A nanobody against a DUF3572 domain-containing protein

The surface this nanobody covers is largely helical: hydrophobic side chains with charged residues around them, and loops at the edges. It belongs to a DUF3572 domain-containing protein.

Target: MRQDEAEVIGVQALGWIAAKDDLLDVFMGSSGVGLDMMRENAQDPEFLASVLDFLCLDDAWVTEFCESHDLPTDRPMRARQALPGGQQVHWT

Starting nanobody: QVQLQESGGGLVQAGGSLRLSCAAAGRTSNILLIGWFRQAPGKEREFVGTMLWSRGSTYYADSVKGRFIISRDNAKNTVYLQMNSLKPEDTAVYYCAALGFDDDDFGFYYYWGQGTQVTVSS

Folding the sequences together gives this model.
Amino acid sequence: MRQDEAEVIGVQALGWIAAKDDLLDVFMGSSGVGLDMMRENAQDPEFLASVLDFLCLDDAWVTEFCESHDLPTDRPMRARQALPGGQQVHWT
Amino acid sequence: QVQLQESGGGLVQAGGSLRLSCAAAGRTSNILLIGWFRQAPGKEREFVGTMLWSRGSTYYADSVKGRFIISRDNAKNTVYLQMNSLKPEDTAVYYCAALGFDDDDFGFYYYWGQGTQVTVSS
Repeated sequence: MRQDEAEVIGVQALGWIAAKDDLLDVFMGSSGVGLDMMRENAQDPEFLASVLDFLCLDDAWVTEFCESHDLPTDRPMRARQALPGGQQVHWT
Repeated sequence: QVQLQESGGGLVQAGGSLRLSCAAAGRTSNILLIGWFRQAPGKEREFVGTMLWSRGSTYYADSVKGRFIISRDNAKNTVYLQMNSLKPEDTAVYYCAALGFDDDDFGFYYYWGQGTQVTVSS
């Protein structure tokens, strides 16, 4: 998945989170980001990575998001991996 | 508020092409995503594809990837859906949809057009 595709999925996830009042409050509380910062950073790849990290904490959230957007359920994680910090350095 | 108006729907033979237009009006600077959904008779509305308003990056549903192309004309605040290699299963009402923020309540909202019918005959 290209980073520009992953950015689109990231913004879709942001909109989905923002439409659910309870989930939006949890996201803002855990990240320390308010609505003004969400608006300013809505298209920033590093911010979108944090949005996808949040979404992927819960399989039910991933499933519900993917159903509402006709996405296979592996797409949010694949999008996260294409954004900044998405590939962990493997130490052996 | 953002207002969306679709046009360009119609009847087309399988294998043919059709281009839909979506004119955006109102507070268009607040749009983050603009794209397309469709709904076939008796089915749930499904995602087709969307574009980041500022950068033009796109993402498509697997069912249309490689056949449908979203583009825009910035001078006209208009987004297009070029539909190629059309199949009978592409028959649906196509909706333009935009995700945007509202300056008044700081919320993020989806705004919807009224839809345009596309019918693909075999």

Numbering runs sequentially along each chain, not by an antibody scheme. Every structure and outcome here is a computer prediction, with nothing measured in the laboratory. Each trial makes substitutions in the parent, the best design so far, and is compared with it.

Trial 1. We begin in CDR2 with L52P and R55H. Leu52 rests on target Val8, Val11 and Gln43, while Arg55 forms a salt bridge with target Glu7. The modelled interface deteriorates sharply. Pro52 keeps only Val8, His55 finds no stable partner, and binder Ser57 and Phe47 also lose contacts. Proline may distort the loop, and a shorter, mostly neutral histidine is probably a poor partner for glutamate.

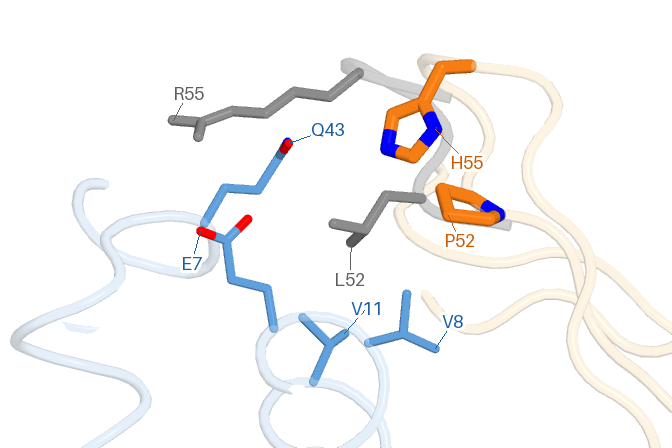
L52P and R55H with target Glu7, Val8, Val11 and Gln43; in the close-ups, old side chains are gray, new ones orange and target residues blue. The close-ups each come from a single predicted structure, whose polar contacts are dashed; only those that persist from model to model count as bonds in the text.

Trial 2. Next come T50G and D103E. Thr50 grazes target Val8 and Gln12, and Asp103, in CDR3, pairs with target Arg39. The calculation disfavors this variant. Gly50 only brushes Val8, and Glu103 loses the salt bridge despite keeping the charge. Side-chain length may matter here, though glycine could also loosen CDR2.

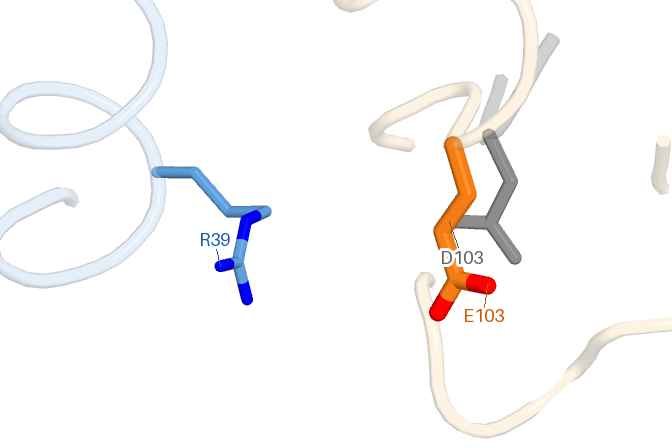
D103E beside target Arg39.

Trial 3. Now take S57R and F108M. Ser57 touches target Asp4; Phe108 nestles among target Leu14, Ala18, Met38 and Arg39. The modelled interaction gets weaker. Arg57 stays against Asp4 without forming a salt bridge, while Met108 lies on Leu14, Gly15 and Ala18, losing Met38 and Arg39. A flexible chain probably spans this hollow less well than a ring.

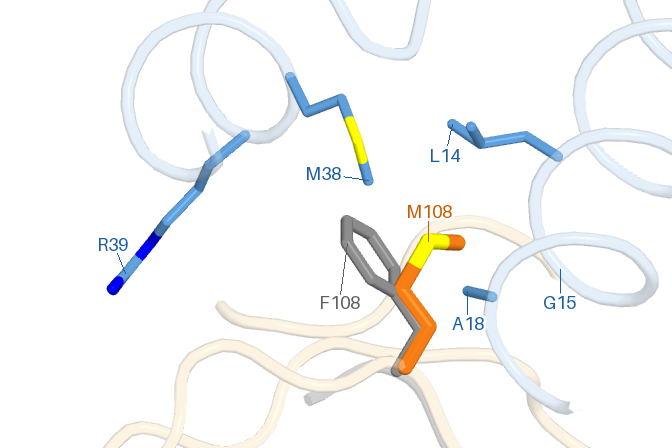
F108M with target Leu14, Gly15, Ala18, Met38 and Arg39.

Trial 4. L32F replaces a CDR1 leucine lying on target Val11, Ala42 and Gln43, and F106S removes a ring from target Leu35 and Arg39. The modelled interface is about as good as before, so we keep the parent. Phe32 trades Val11 for Arg39, and Ser106 hardly reaches Leu35, which binder Phe108 now touches. Either both positions are tolerant, or gains offset losses.

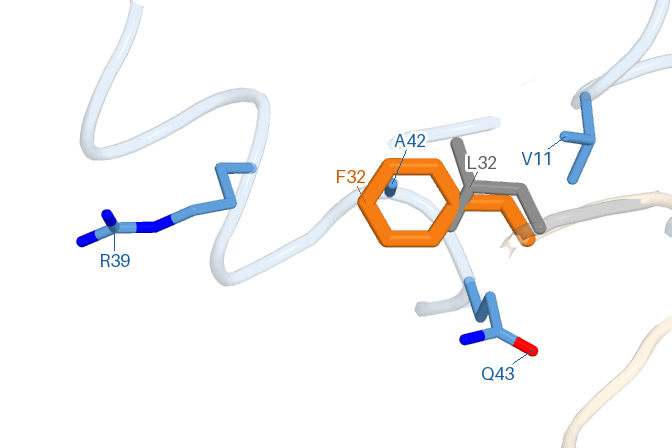
L32F with target Val11, Arg39, Ala42 and Gln43.

Trial 5. L32S and F108L alter the leucine on target Val11, Ala42 and Gln43 and the ring between target Leu14, Ala18, Met38 and Arg39. The modelled interface deteriorates. Ser32 only skims its neighbors, and Leu108 keeps just Leu14 and Ala18. Like methionine, leucine lets go of Met38 and Arg39, suggesting that the ring's breadth matters, although serine may share the blame.

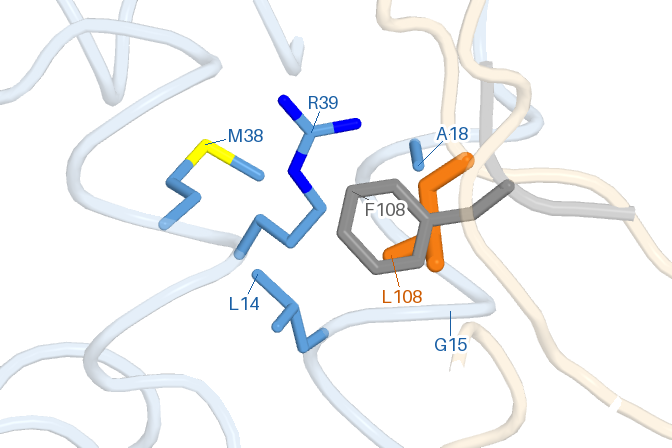
F108L with target Leu14, Gly15, Ala18, Met38 and Arg39.

Trial 6. Consider T50W with L99P. Thr50 lightly touches target Val8 and Gln12, and Leu99, in CDR3, sits on target Val11 and Gly15. The calculation strongly disfavors the pair. No reliable binding arrangement emerges, so there are no contacts to interpret. Tryptophan may be too large, or proline may misshape CDR3.

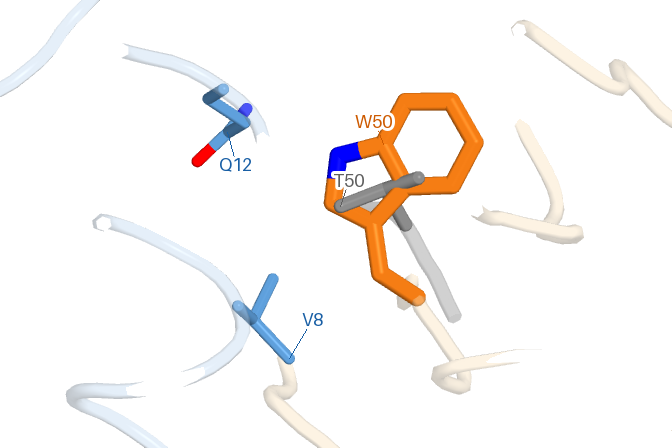
T50W near target Val8 and Gln12.

Trial 7. L32F returns, this time with L33W. Leu32 covers target Val11, Ala42 and Gln43, and Leu33 meets Val11 and Gln12. The modelled interaction gets much weaker, and the nanobody cannot be placed with confidence. Since Phe32 is tolerated in trial 4, suspicion falls on Trp33, which may crowd the target helix.

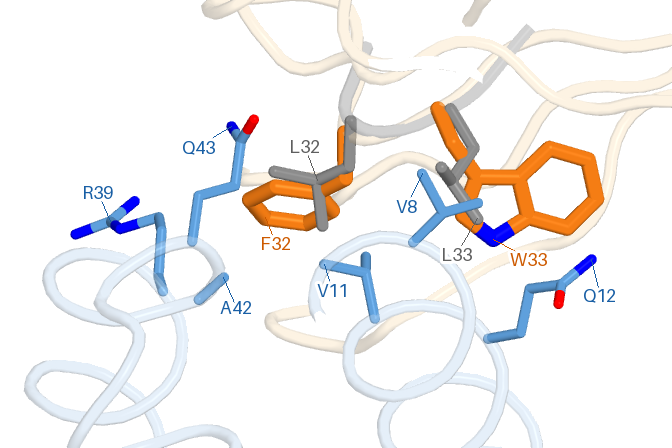
L32F and L33W with target Val8, Val11, Gln12, Arg39, Ala42 and Gln43.

Trial 8. Here we have S57K, at the contact with target Asp4, and F106N, at the contact with target Leu35 and Arg39. The variant is disfavored by the calculation. Lys57 touches Asp4 but, like arginine, makes no salt bridge. Asn106 keeps Leu35, loses Arg39 and hydrogen bonds to target Asp36. With serine tolerated at 106, the long basic residue at 57 is a plausible culprit, though the contacts do not settle it.

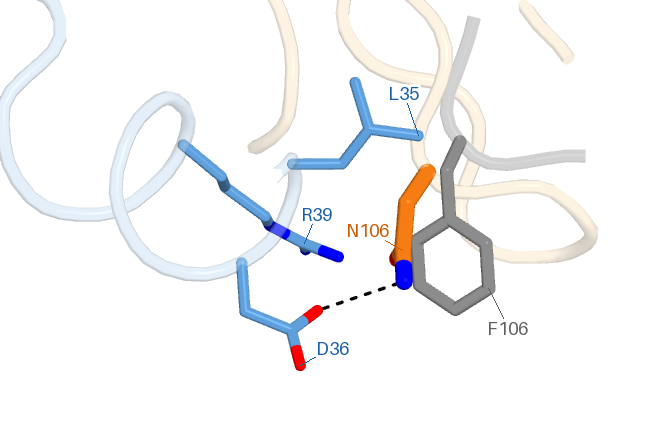
F106N with target Leu35, Asp36 and Arg39.

Trial 9. L52Y and T58L both lie in CDR2, where Leu52 meets target Val8, Val11 and Gln43, and Thr58 brushes target Glu5 and Val8. The modelled interface deteriorates. Tyr52 keeps those partners and adds Glu7, Leu58 only grazes Glu5, and binder Lys65 loses its salt bridge to Glu5. The larger side chains may nudge the loop out of position.

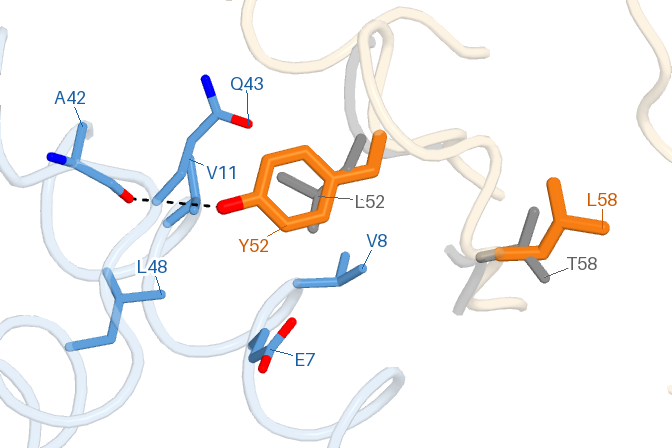
L52Y and T58L with target Glu7, Val8, Val11, Ala42, Gln43 and Leu48.

Trial 10. The same positions now take L52W and T58R, again replacing the leucine on target Val8, Val11 and Gln43 and the threonine near Glu5 and Val8. The modelled interaction gets weaker. Trp52 also reaches target Glu7, but Arg58 has no lasting contact, and binder Leu32 and Leu33 lose target Ala42 and Gln12, respectively. An aromatic at 52 may gain surface at its neighbors' expense.

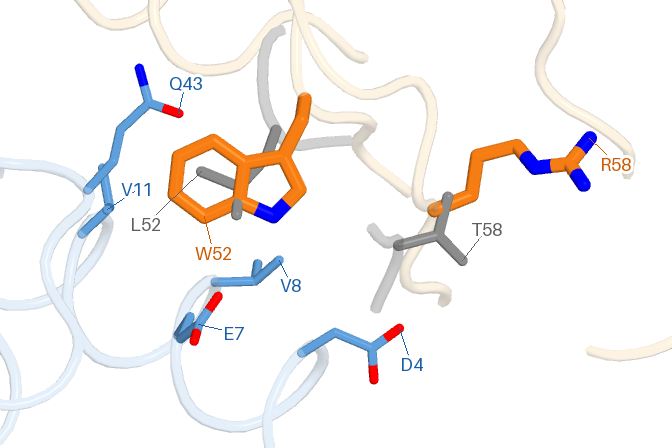
L52W and T58R with target Asp4, Glu7, Val8, Val11 and Gln43.

Trial 11. G100A and G107N replace CDR3 glycines, neither of which consistently touches the target. The modelled interface improves, and this design becomes the parent. Ala100 still has no stable contact, and Asn107 just reaches target Ala18, Leu24 and Leu35. Meanwhile binder Lys65 loses its bridge to target Glu5, and Phe106 leaves target Arg39. The contacts explain little; replacing flexible glycines may steady the loop.

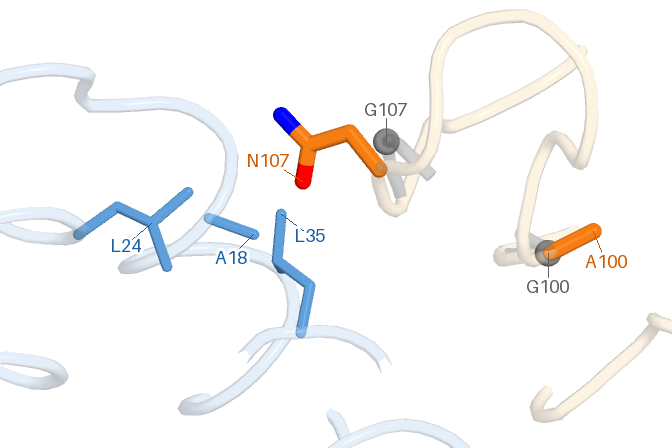
G107N and G100A with target Ala18, Leu24 and Leu35.

Trial 12. To this parent we add F106Y and Y109R. Phe106 now lies on target Leu35 and Asp36, while Tyr109 has no regular partner. The modelled interaction gets stronger, and both substitutions are carried forward. Tyr106 keeps the ring's packing and adds a hydrogen bond to Asp36. Arg109 grazes target Ala18 and Ala19, and binder Asn107 now hydrogen bonds to the backbone of Ala18. These bonds plausibly anchor CDR3, but neither substitution can be credited alone.

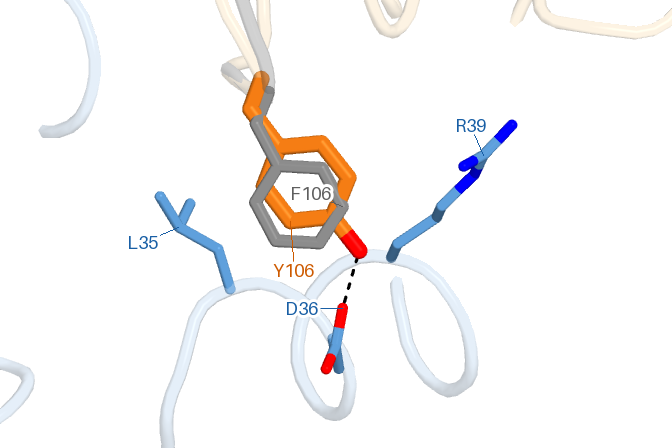
F106Y with target Leu35, Asp36 and Arg39.

Trial 13. Next are L32N and L52I. Leu32 contacts target Val11, Ala42 and Gln43, and in this parent Leu52 contacts Val11 and Gln43. The calculation finds little difference, and the parent stays. Asn32 touches the same residues only faintly, Ile52 settles on target Glu7, Val8 and Gln43, and binder Lys65 regains its bridge to target Glu5. Position 32 seems forgiving, and isoleucine probably fits because it matches leucine's size.

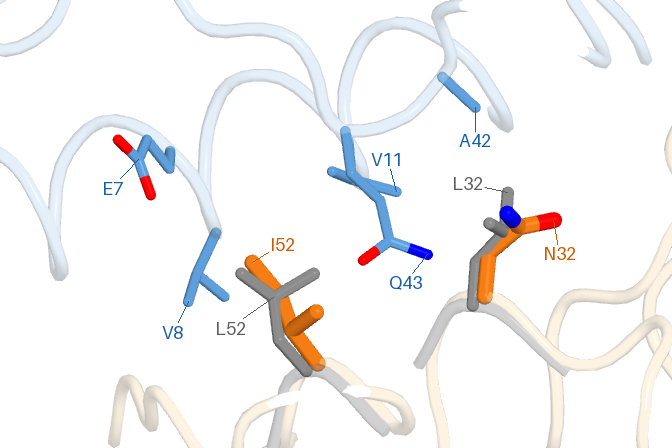
L52I and L32N with target Glu7, Val8, Val11, Ala42 and Gln43.

Trial 14. L32V and L99N change the leucine on target Val11, Ala42 and Gln43 and the one on Val11 and Gly15. The modelled interface deteriorates severely. Val32 retains Val11 and Gln43, but Asn99 loses hold of the target. Binder Asn107 gives up its hydrogen bond, and Phe108 slips off target Met38 and Arg39. Given the tolerance at 32, the likelier cause is a polar amide facing a nonpolar patch.

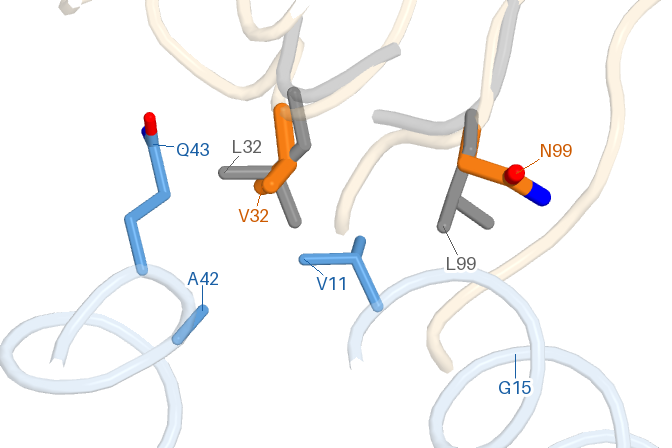
L32V and L99N with target Val11, Gly15, Ala42 and Gln43.

Trial 15. I34M alters a CDR1 residue with no persistent target contact, and N107G restores glycine where asparagine bonds to the backbone of target Ala18. The calculation disfavors the result. Neither new residue engages the target, and binder Phe108 loses target Arg39. This fits a useful role for Asn107, though Met34 could also disturb the nanobody's own packing.

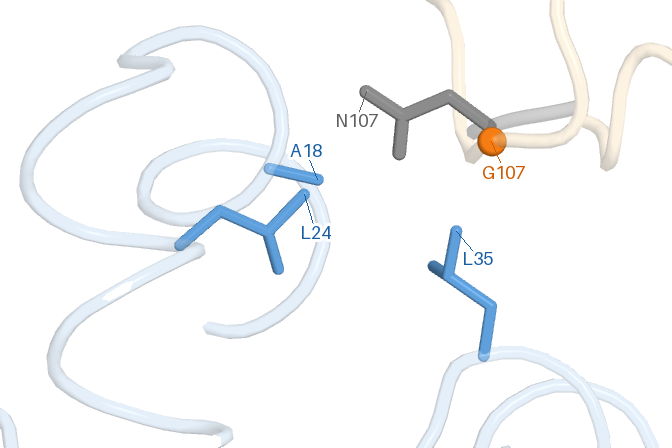
N107G with target Ala18, Leu24 and Leu35.

Trial 16. Take Y59W and F101L. Tyr59, in CDR2, spreads across target Glu5, Val8, Ile9 and Leu71, and Phe101, in CDR3, leans on target Arg39. The modelled interaction gets far weaker, leaving no trustworthy complex to inspect. Tryptophan may overfill the tyrosine's site, and leucine offers arginine no aromatic face, but we cannot separate the effects.

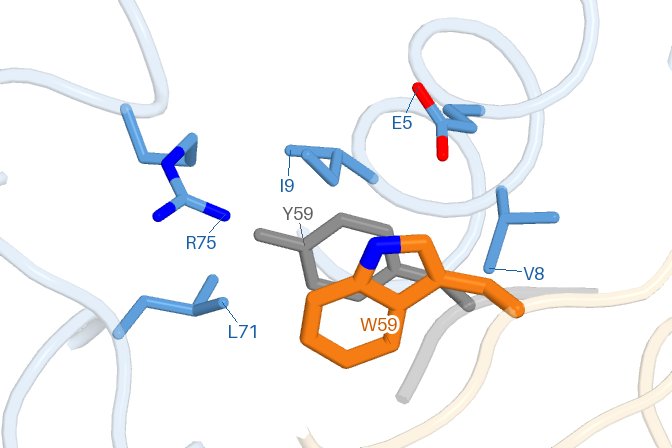
Y59W with target Glu5, Val8, Ile9, Leu71 and Arg75.

The best design is therefore that of trial 12, carrying G100A, F106Y, G107N and Y109R, all in CDR3. Its interface is confidently predicted, and the calculation favors it greatly over the start.

Final nanobody: QVQLQESGGGLVQAGGSLRLSCAAAGRTSNILLIGWFRQAPGKEREFVGTMLWSRGSTYYADSVKGRFIISRDNAKNTVYLQMNSLKPEDTAVYYCAALAFDDDDYNFRYYWGQGTQVTVSS

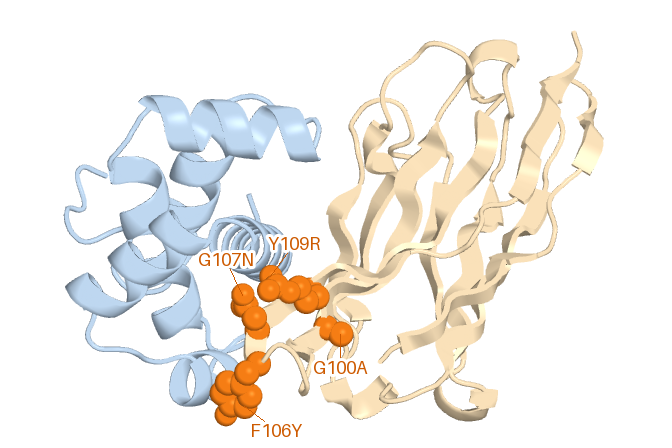
The final complex, with the target pale blue, the binder pale orange and side chains that differ from the start as orange spheres.

So what does this target want? Because substitutions come in pairs, each preference is an inference. The predictions favor medium-sized aliphatic side chains at binder positions 33, 52 and 99, over the target helix bearing Val8, Val11 and Gly15. They favor keeping binder Tyr59 on target Ile9 and Leu71, Phe101 on Arg39, and Phe108 between Leu14 and Met38.

Around that core, they favor well-placed polar partners: binder Arg55 for target Glu7, Asp103 for Arg39, Tyr106 for Asp36, and Asn107 for the Ala18 backbone. Ala100 and Arg109 belong to the favored design, though their own contributions are unclear, and binder position 32 allows some variety.

The calculation counsels against binder variants with proline at 52 or 99, a polar residue at 99, tryptophan at 33, 50 or 59, aromatics at 52, long basic side chains at 57, or no ring at 108.